Side-chain requirements for an antibody Fv directed at a DUF3850 domain

The target, a DUF3850 domain-containing protein from Flavobacteriales, has this sequence: MRVHELKVKQPFYDDLYFQKKSFEVRLNDRNYKKGDILHLKEFPKENFEKQTGLFREVIYILEGGEYGIKKDYVVLGLKKIEIK

The starting Fv is: VH: EVQLVESGGGLVQPGGSLRLSCAASGYTISDYVMNWVRQAPGKGLEWVGMILAKVNLERYNQKFKDRFTISVDKSKNTLYLQMNSLRAEDTAVYYCARTDTGPSSNTFHYWGQGTLVTVSS VL: DIQMTQSPSSLSASVGDRVTITCRASKTIKKFLAWYQQKPGKAPKLLIYSASTLKSGVPSRFSGSGSGTDFTLTISSLQPEDFATYYCQQDNDDDHTFGQGTKVEIK

The site centres on the target's N-terminal residues, Met1 to Glu5, and neighbouring strands bearing Ile37 and Phe55. Around them lie a polar loop, Asp29 to Lys33, and the C-terminal tail, Ile81 to Lys84. Binder residues are marked VH or VL and numbered sequentially along each chain, without an antibody numbering scheme; unmarked residues belong to the target. All structures and binding outcomes here are computed, and none is measured. Each step modifies the running best, initially the starting Fv, and is compared with it.

If VH T101N/N106D is made, binding is expected to be poorer. Beforehand, VH Thr101 grazes Glu5 and VH Asn106 rests against Arg2. The variant cannot be placed reliably on the target, so its contacts offer no explanation, and it is set aside.

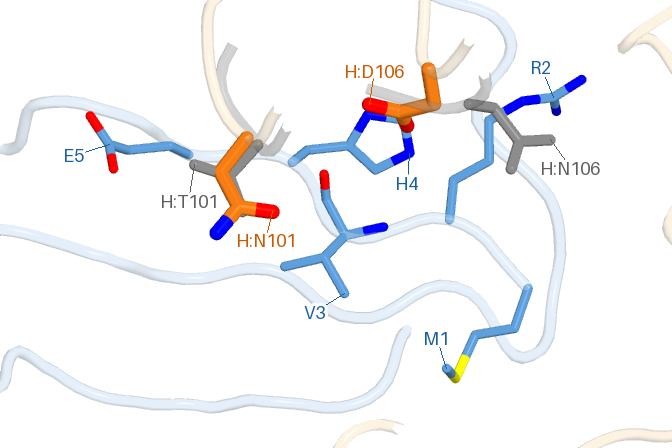
VH T101N/N106D near target Met1 to Glu5, with old side chains in gray, new ones in orange and target residues in blue. Dashes in these pictures mark polar contacts in a single prediction; the text counts only contacts that most of the models share.

VH G102D with VL D91N is predicted to weaken the interaction. VH Gly102 lies at the edge of Arg30, while VL Asp91 forms a salt bridge with Arg2 that a neutral amide could not reproduce. This variant also lacks a dependable pose, leaving the cause uncertain.

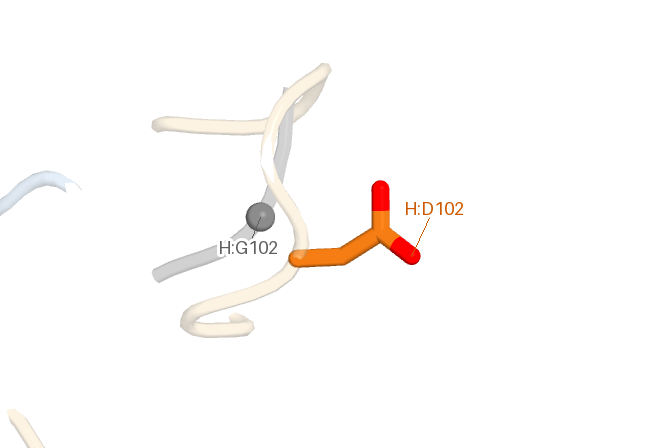
The VH G102D substitution, with no target residue near enough to be drawn.

Given VH T107P and VL N92D, the binder is expected to bind no differently. VL Asn92 hydrogen-bonds to Asn31 and Lys33; the aspartate keeps a bond to Asn31 and forms salt bridges with Arg2 and Lys33. VH position 107 makes no lasting contact as either residue. The charges are complementary, yet the pair brings no net gain and is not retained.

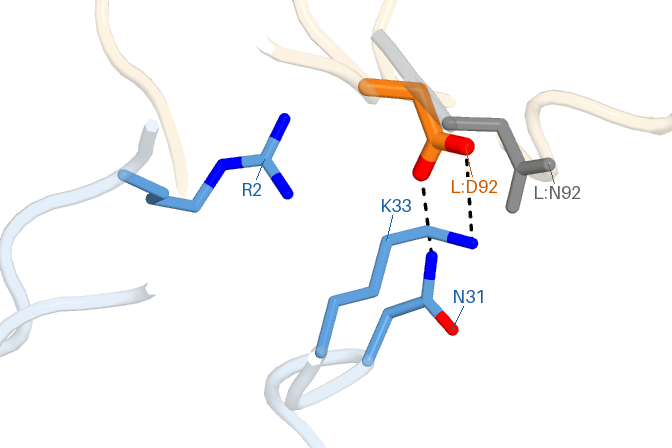
VL N92D with target Arg2, Asn31 and Lys33.

When VH K54M and VL N92D are introduced, predicted affinity holds. In CDR-H2, methionine packs against Phe55 and Ile83 as the lysine does, although the backbone hydrogen bond with Lys84 disappears. VL Asp92 again pairs with Lys33. The lysine's charge appears dispensable, and the running best is unchanged.

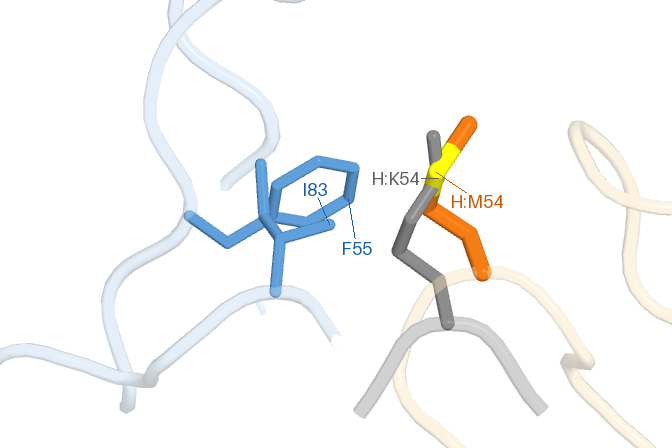
VH K54M with target Phe55 and Ile83.

If VH G102S and VL N92D are made, binding is expected to be better. VL Asp92 bonds to Asn31 and pairs with Lys33, whereas VH Ser102 has no consistent contact and VH Val33 leaves Val3. Since the aspartate brings no gain with its earlier partners, the serine may help by shaping CDR-H3, though neither is tested alone. Both are carried forward.

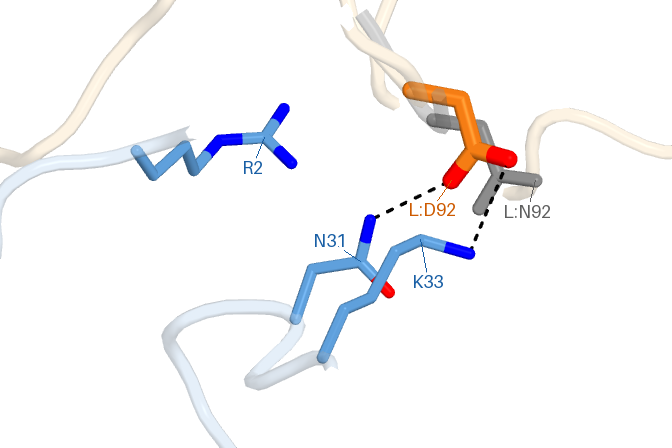
VL N92D beside target Arg2, Asn31 and Lys33.

VH D31N/V55I strengthens the modelled interaction. VH Val55 packs against Phe55 and Ile81, and the larger isoleucine also reaches Ile37, plausibly filling this hydrophobic patch more completely. VH Asn31 brushes His39, Gln51, Thr52 and Phe55, where the aspartate has no stable contact. VH Val33 also regains Val3. The pair enters the running best with shared credit.

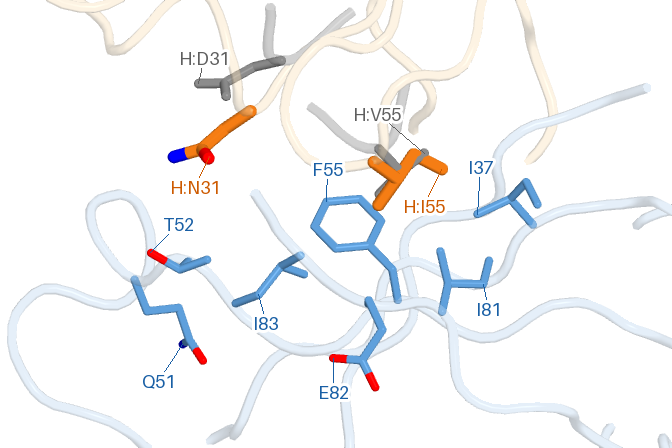
VH D31N/V55I with target Ile37, Gln51, Thr52, Phe55 and Ile81.

Given VH L57S and VL K31L, the binder is predicted to bind worse. VH Leu57 packs against Met1, which the small, polar serine scarcely reaches, and VL Leu31 loses the lysine's faint contact with Asp29. Contacts with Ile83 and Lys84 also lapse. Reduced nonpolar cover over Met1 is one plausible cause.

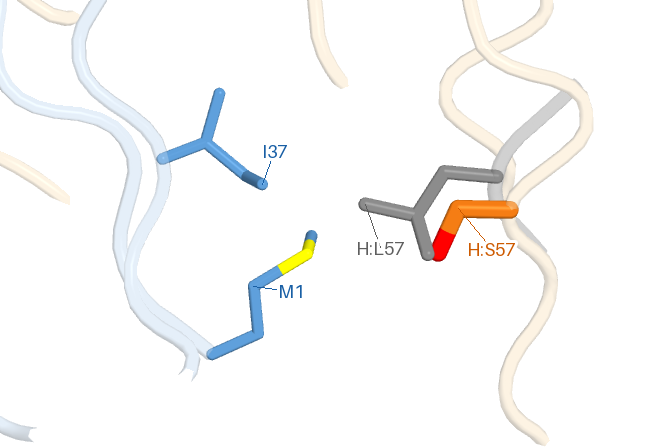
VH L57S with target Met1 and Ile37.

When VH N106F and VL D94A are introduced, predicted affinity falls sharply. VH Phe106 lies against Arg2 much as the asparagine does, but VL Ala94 gives up the aspartate's packing on Met1 and its hydrogen bond to that residue's backbone. The lost polar anchor, the added bulk or both may be responsible.

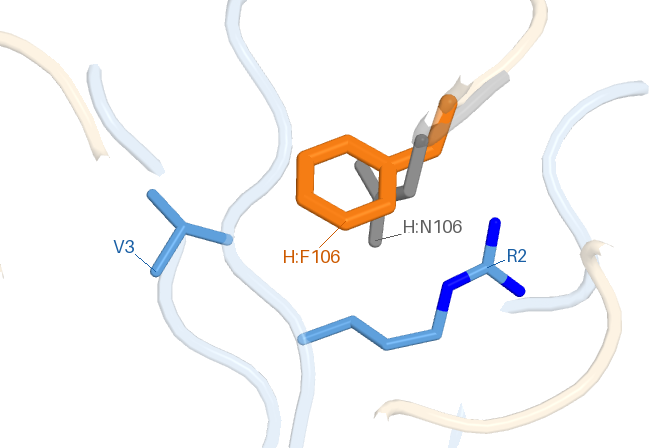
VH N106F with target Arg2 and Val3, the old binder superposed on the new pose.

If VH K54E/N56E is made, binding is expected to be comparable. VH Glu54 packs against Thr52 and Phe55, giving up the lysine's contacts with Ile83 and Lys84. VH Glu56 loses the asparagine's contact with Lys84 and forms no salt bridge. The last residues of the target thus seem to contribute little, and the running best stands.

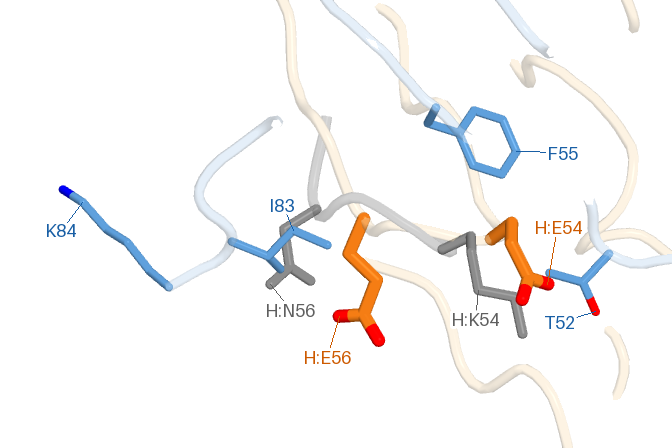
VH K54E/N56E with target Thr52, Phe55, Ile83 and Lys84.

VH K54A/S104P is predicted to strengthen the interaction greatly. VH Ala54 retains only the packing on Phe55, the contacts with Lys84 vanish, and VL Asp91 loses its salt bridge with Arg2. VH Pro104 packs against Arg30 as the serine does, while the VH Ser102 backbone gains a hydrogen bond to Arg30 and VH Asn31 settles against Thr52. Proline restricts backbone rotation and may hold CDR-H3 in a favorable shape, although its effect is not separated from the alanine's. Both are carried forward.

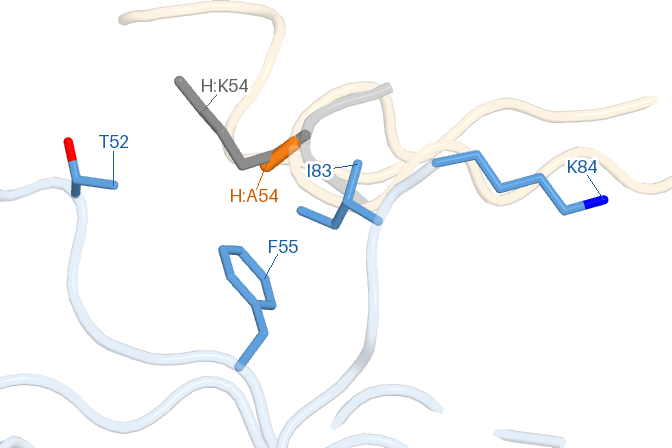
VH K54A with target Thr52, Phe55, Ile83 and Lys84.

Given VH Y32K and VL D91Y, the binder is expected to bind worse. VH Tyr32 in CDR-H1 hydrogen-bonds to Lys41 and the Glu49 backbone. Lysine exchanges these for a salt bridge with Glu5, but brings its positive charge close to Lys41, and CDR-H3 loses backbone bonds to Arg30. VL position 91 only skims Arg2 in either form. The new salt bridge apparently fails to repay these losses.

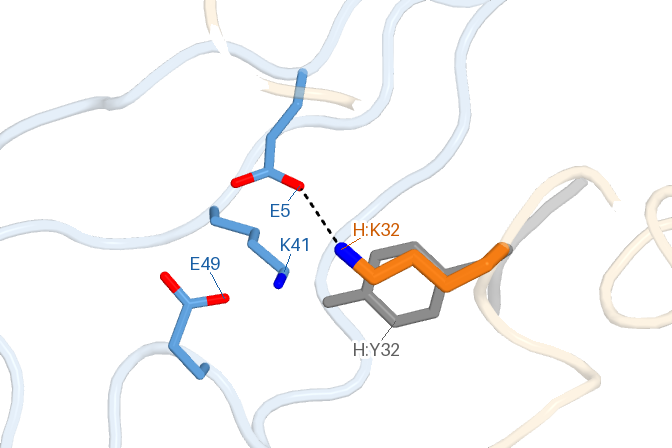
VH Y32K with target Glu5, Lys41 and Glu49.

When VH L57G/N106L is introduced, predicted affinity falls steeply. Glycine leaves almost nothing at VH position 57 to touch Met1. VH Leu106 still packs against Arg2 but lacks the hydrogen bond that the asparagine now makes to the Val3 backbone. VH Thr101 also loses its hold on Val3 and Glu5, suggesting a loosened grip on the N-terminal strand.

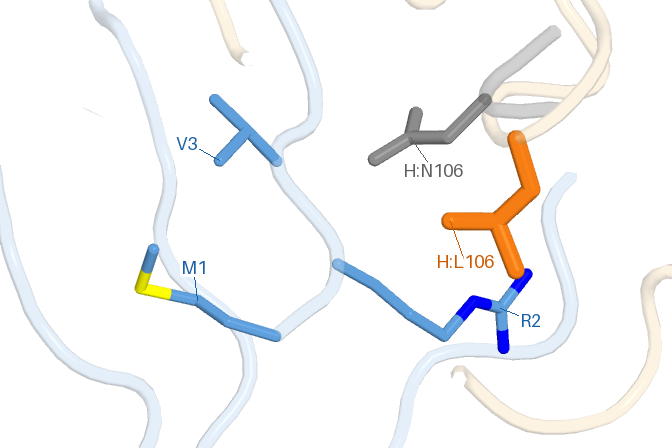
VH N106L with target Met1, Arg2 and Val3.

If VH T101W and VL F32E are made, binding is expected to be much poorer. VH Thr101 packs against Val3 and uses its backbone to bond with Glu5 and Arg30. Tryptophan packs against Val3 and Glu5 but makes neither bond, and neighbouring bonds to Arg30 also break. VL Glu32 gains a salt bridge with Arg2 while losing the phenylalanine's contact with Asn31. The large indole may displace CDR-H3.

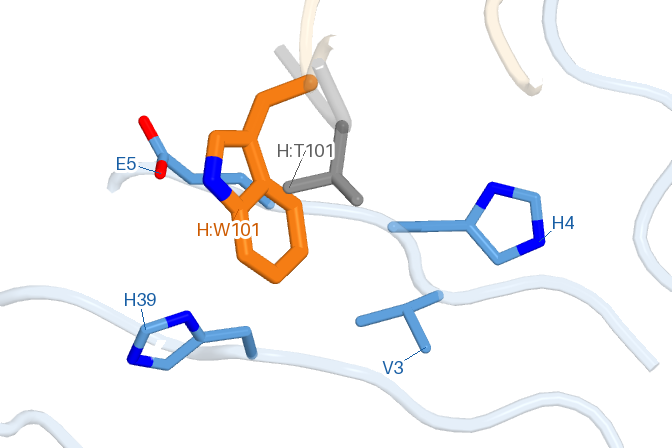
VH T101W with target Val3, His4, Glu5 and His39.

VL D91E/D92N is predicted to weaken the interaction markedly. In the running best, VL Asp92 forms a salt bridge with Arg2; asparagine instead hydrogen-bonds to Asn31. VL Glu91, like the aspartate it replaces, hardly reaches Arg2 and so does not compensate. CDR-H3 also loses bonds to Val3, Glu5 and Arg30, so the salt bridge may now help to position the wider interface.

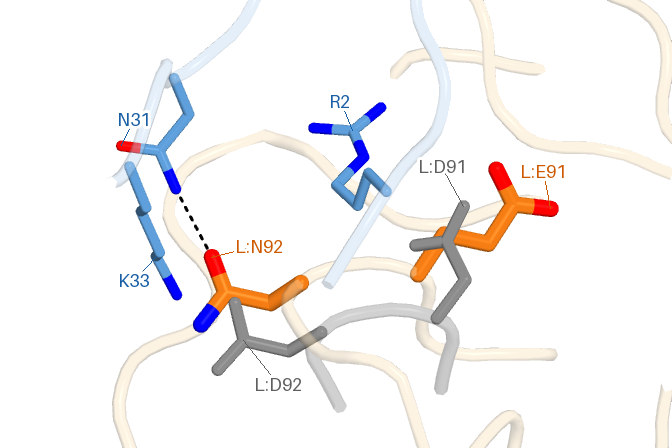
VL D91E/D92N with target Arg2, Asn31 and Lys33.

Given VH P104N and VL D94L, the binder is predicted to bind worse. VH Asn104 preserves the packing on Arg30, and VL Leu94 packs against Met1, with a backbone hydrogen bond replacing the aspartate's. These local contacts explain little. Elsewhere, VH Thr101 loses its bond with Glu5 and VH Tyr32 its bond with Lys41, perhaps because CDR-H3 is less constrained without proline.

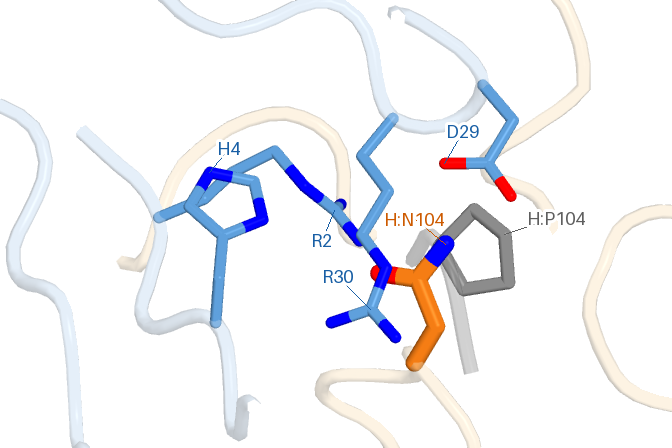
VH P104N with target Arg2, His4, Asp29 and Arg30.

When VH T101N/S102Y is introduced, predicted affinity falls considerably. VH Asn101 keeps the threonine's contact with Val3 and backbone bond with Glu5, but not the bond to Arg30. VH Ser102 hydrogen-bonds to both Glu5 and Arg30, whereas tyrosine merely packs against Glu5. The loop's close polar fit seems to depend on compact side chains.

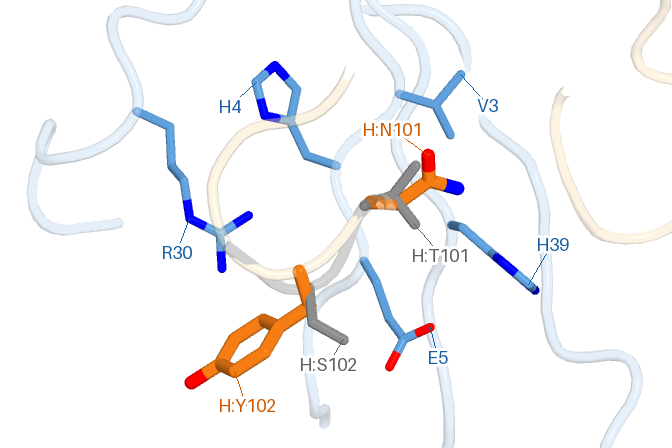
VH T101N/S102Y with target Val3, His4, Glu5, Arg30 and His39.

If VH P104D and VL D94Y are made, binding is expected to be far poorer. VH Asp104 loses the proline's packing on Arg30 and sits near the like-charged Asp29. VL Tyr94 packs against Met1 and bonds to it through the backbone, but CDR-H3 loses backbone bonds to Glu5 and Arg30. Repulsion may compound the loss of the proline's constraint.

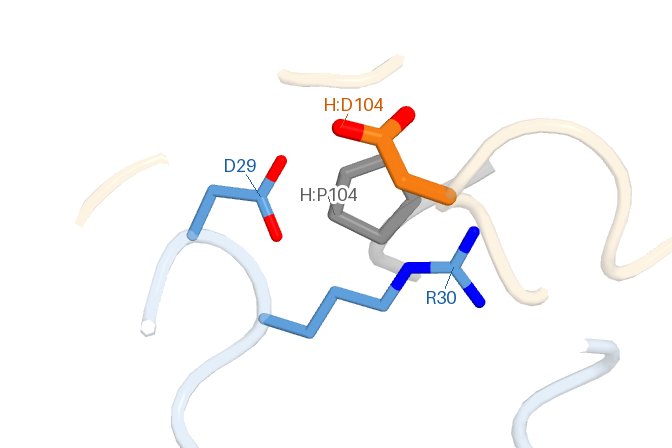
VH P104D with target Asp29 and Arg30.

VH N31G/P104L weakens the modelled interaction substantially. VH Gly31 forfeits the asparagine's packing on Thr52 and only grazes His39. VH Leu104 contacts Asp29 as well as Arg30, yet backbone bonds from CDR-H3 to Glu5 and Arg30 are again lost. Every replacement of the proline loses the backbone bond to Glu5, which supports a conformational role, although each comes with a second substitution.

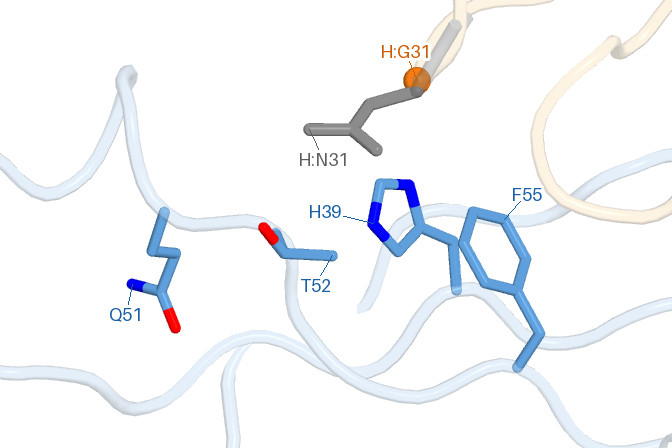
VH N31G with target His39, Gln51, Thr52 and Phe55.

The best design overall is the one reached with VH K54A/S104P. It carries VH D31N/K54A/V55I/G102S/S104P and VL N92D, has a confidently modelled interface, and is predicted to bind far better than the starting Fv.

Its sequence is: VH: EVQLVESGGGLVQPGGSLRLSCAASGYTISNYVMNWVRQAPGKGLEWVGMILAAINLERYNQKFKDRFTISVDKSKNTLYLQMNSLRAEDTAVYYCARTDTSPPSNTFHYWGQGTLVTVSS VL: DIQMTQSPSSLSASVGDRVTITCRASKTIKKFLAWYQQKPGKAPKLLIYSASTLKSGVPSRFSGSGSGTDFTLTISSLQPEDFATYYCQQDDDDDHTFGQGTKVEIK

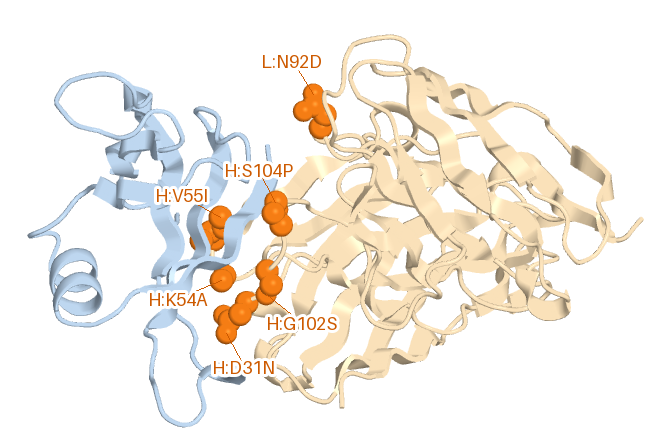
The final complex, with the target in pale blue, the binder in pale orange and side chains that differ from the start as orange spheres.

The predictions favor a compact, constrained CDR-H3 that hydrogen-bonds to Val3, Glu5 and Arg30, largely through its own backbone. Small hydroxyl-bearing residues suit VH positions 101 and 102, proline suits VH 104, and an amide suits VH 106. At the target's N-terminus, they favor VL Asp92 and the aromatic VL Phe32 against Arg2, with VL Asp94 and the nonpolar VH Leu57 against Met1. The hydrophobic patch around Phe55 is well served by VH Leu52, a small VH Ala54 and the branched VH Ile55, while VH Asn31 meets Thr52 and VH Tyr32 bonds to Lys41 and Glu49. Contact with Lys84 appears optional.

Because the substitutions come in pairs, these preferences remain inferences. The predictions argue against bulky residues in CDR-H3, removal of the VH 104 proline, a shortened side chain at VH 57, and like charges beside Asp29 or Lys41. They also disfavor trading the hydrogen bonds of CDR-H3 for extra packing or a new salt bridge.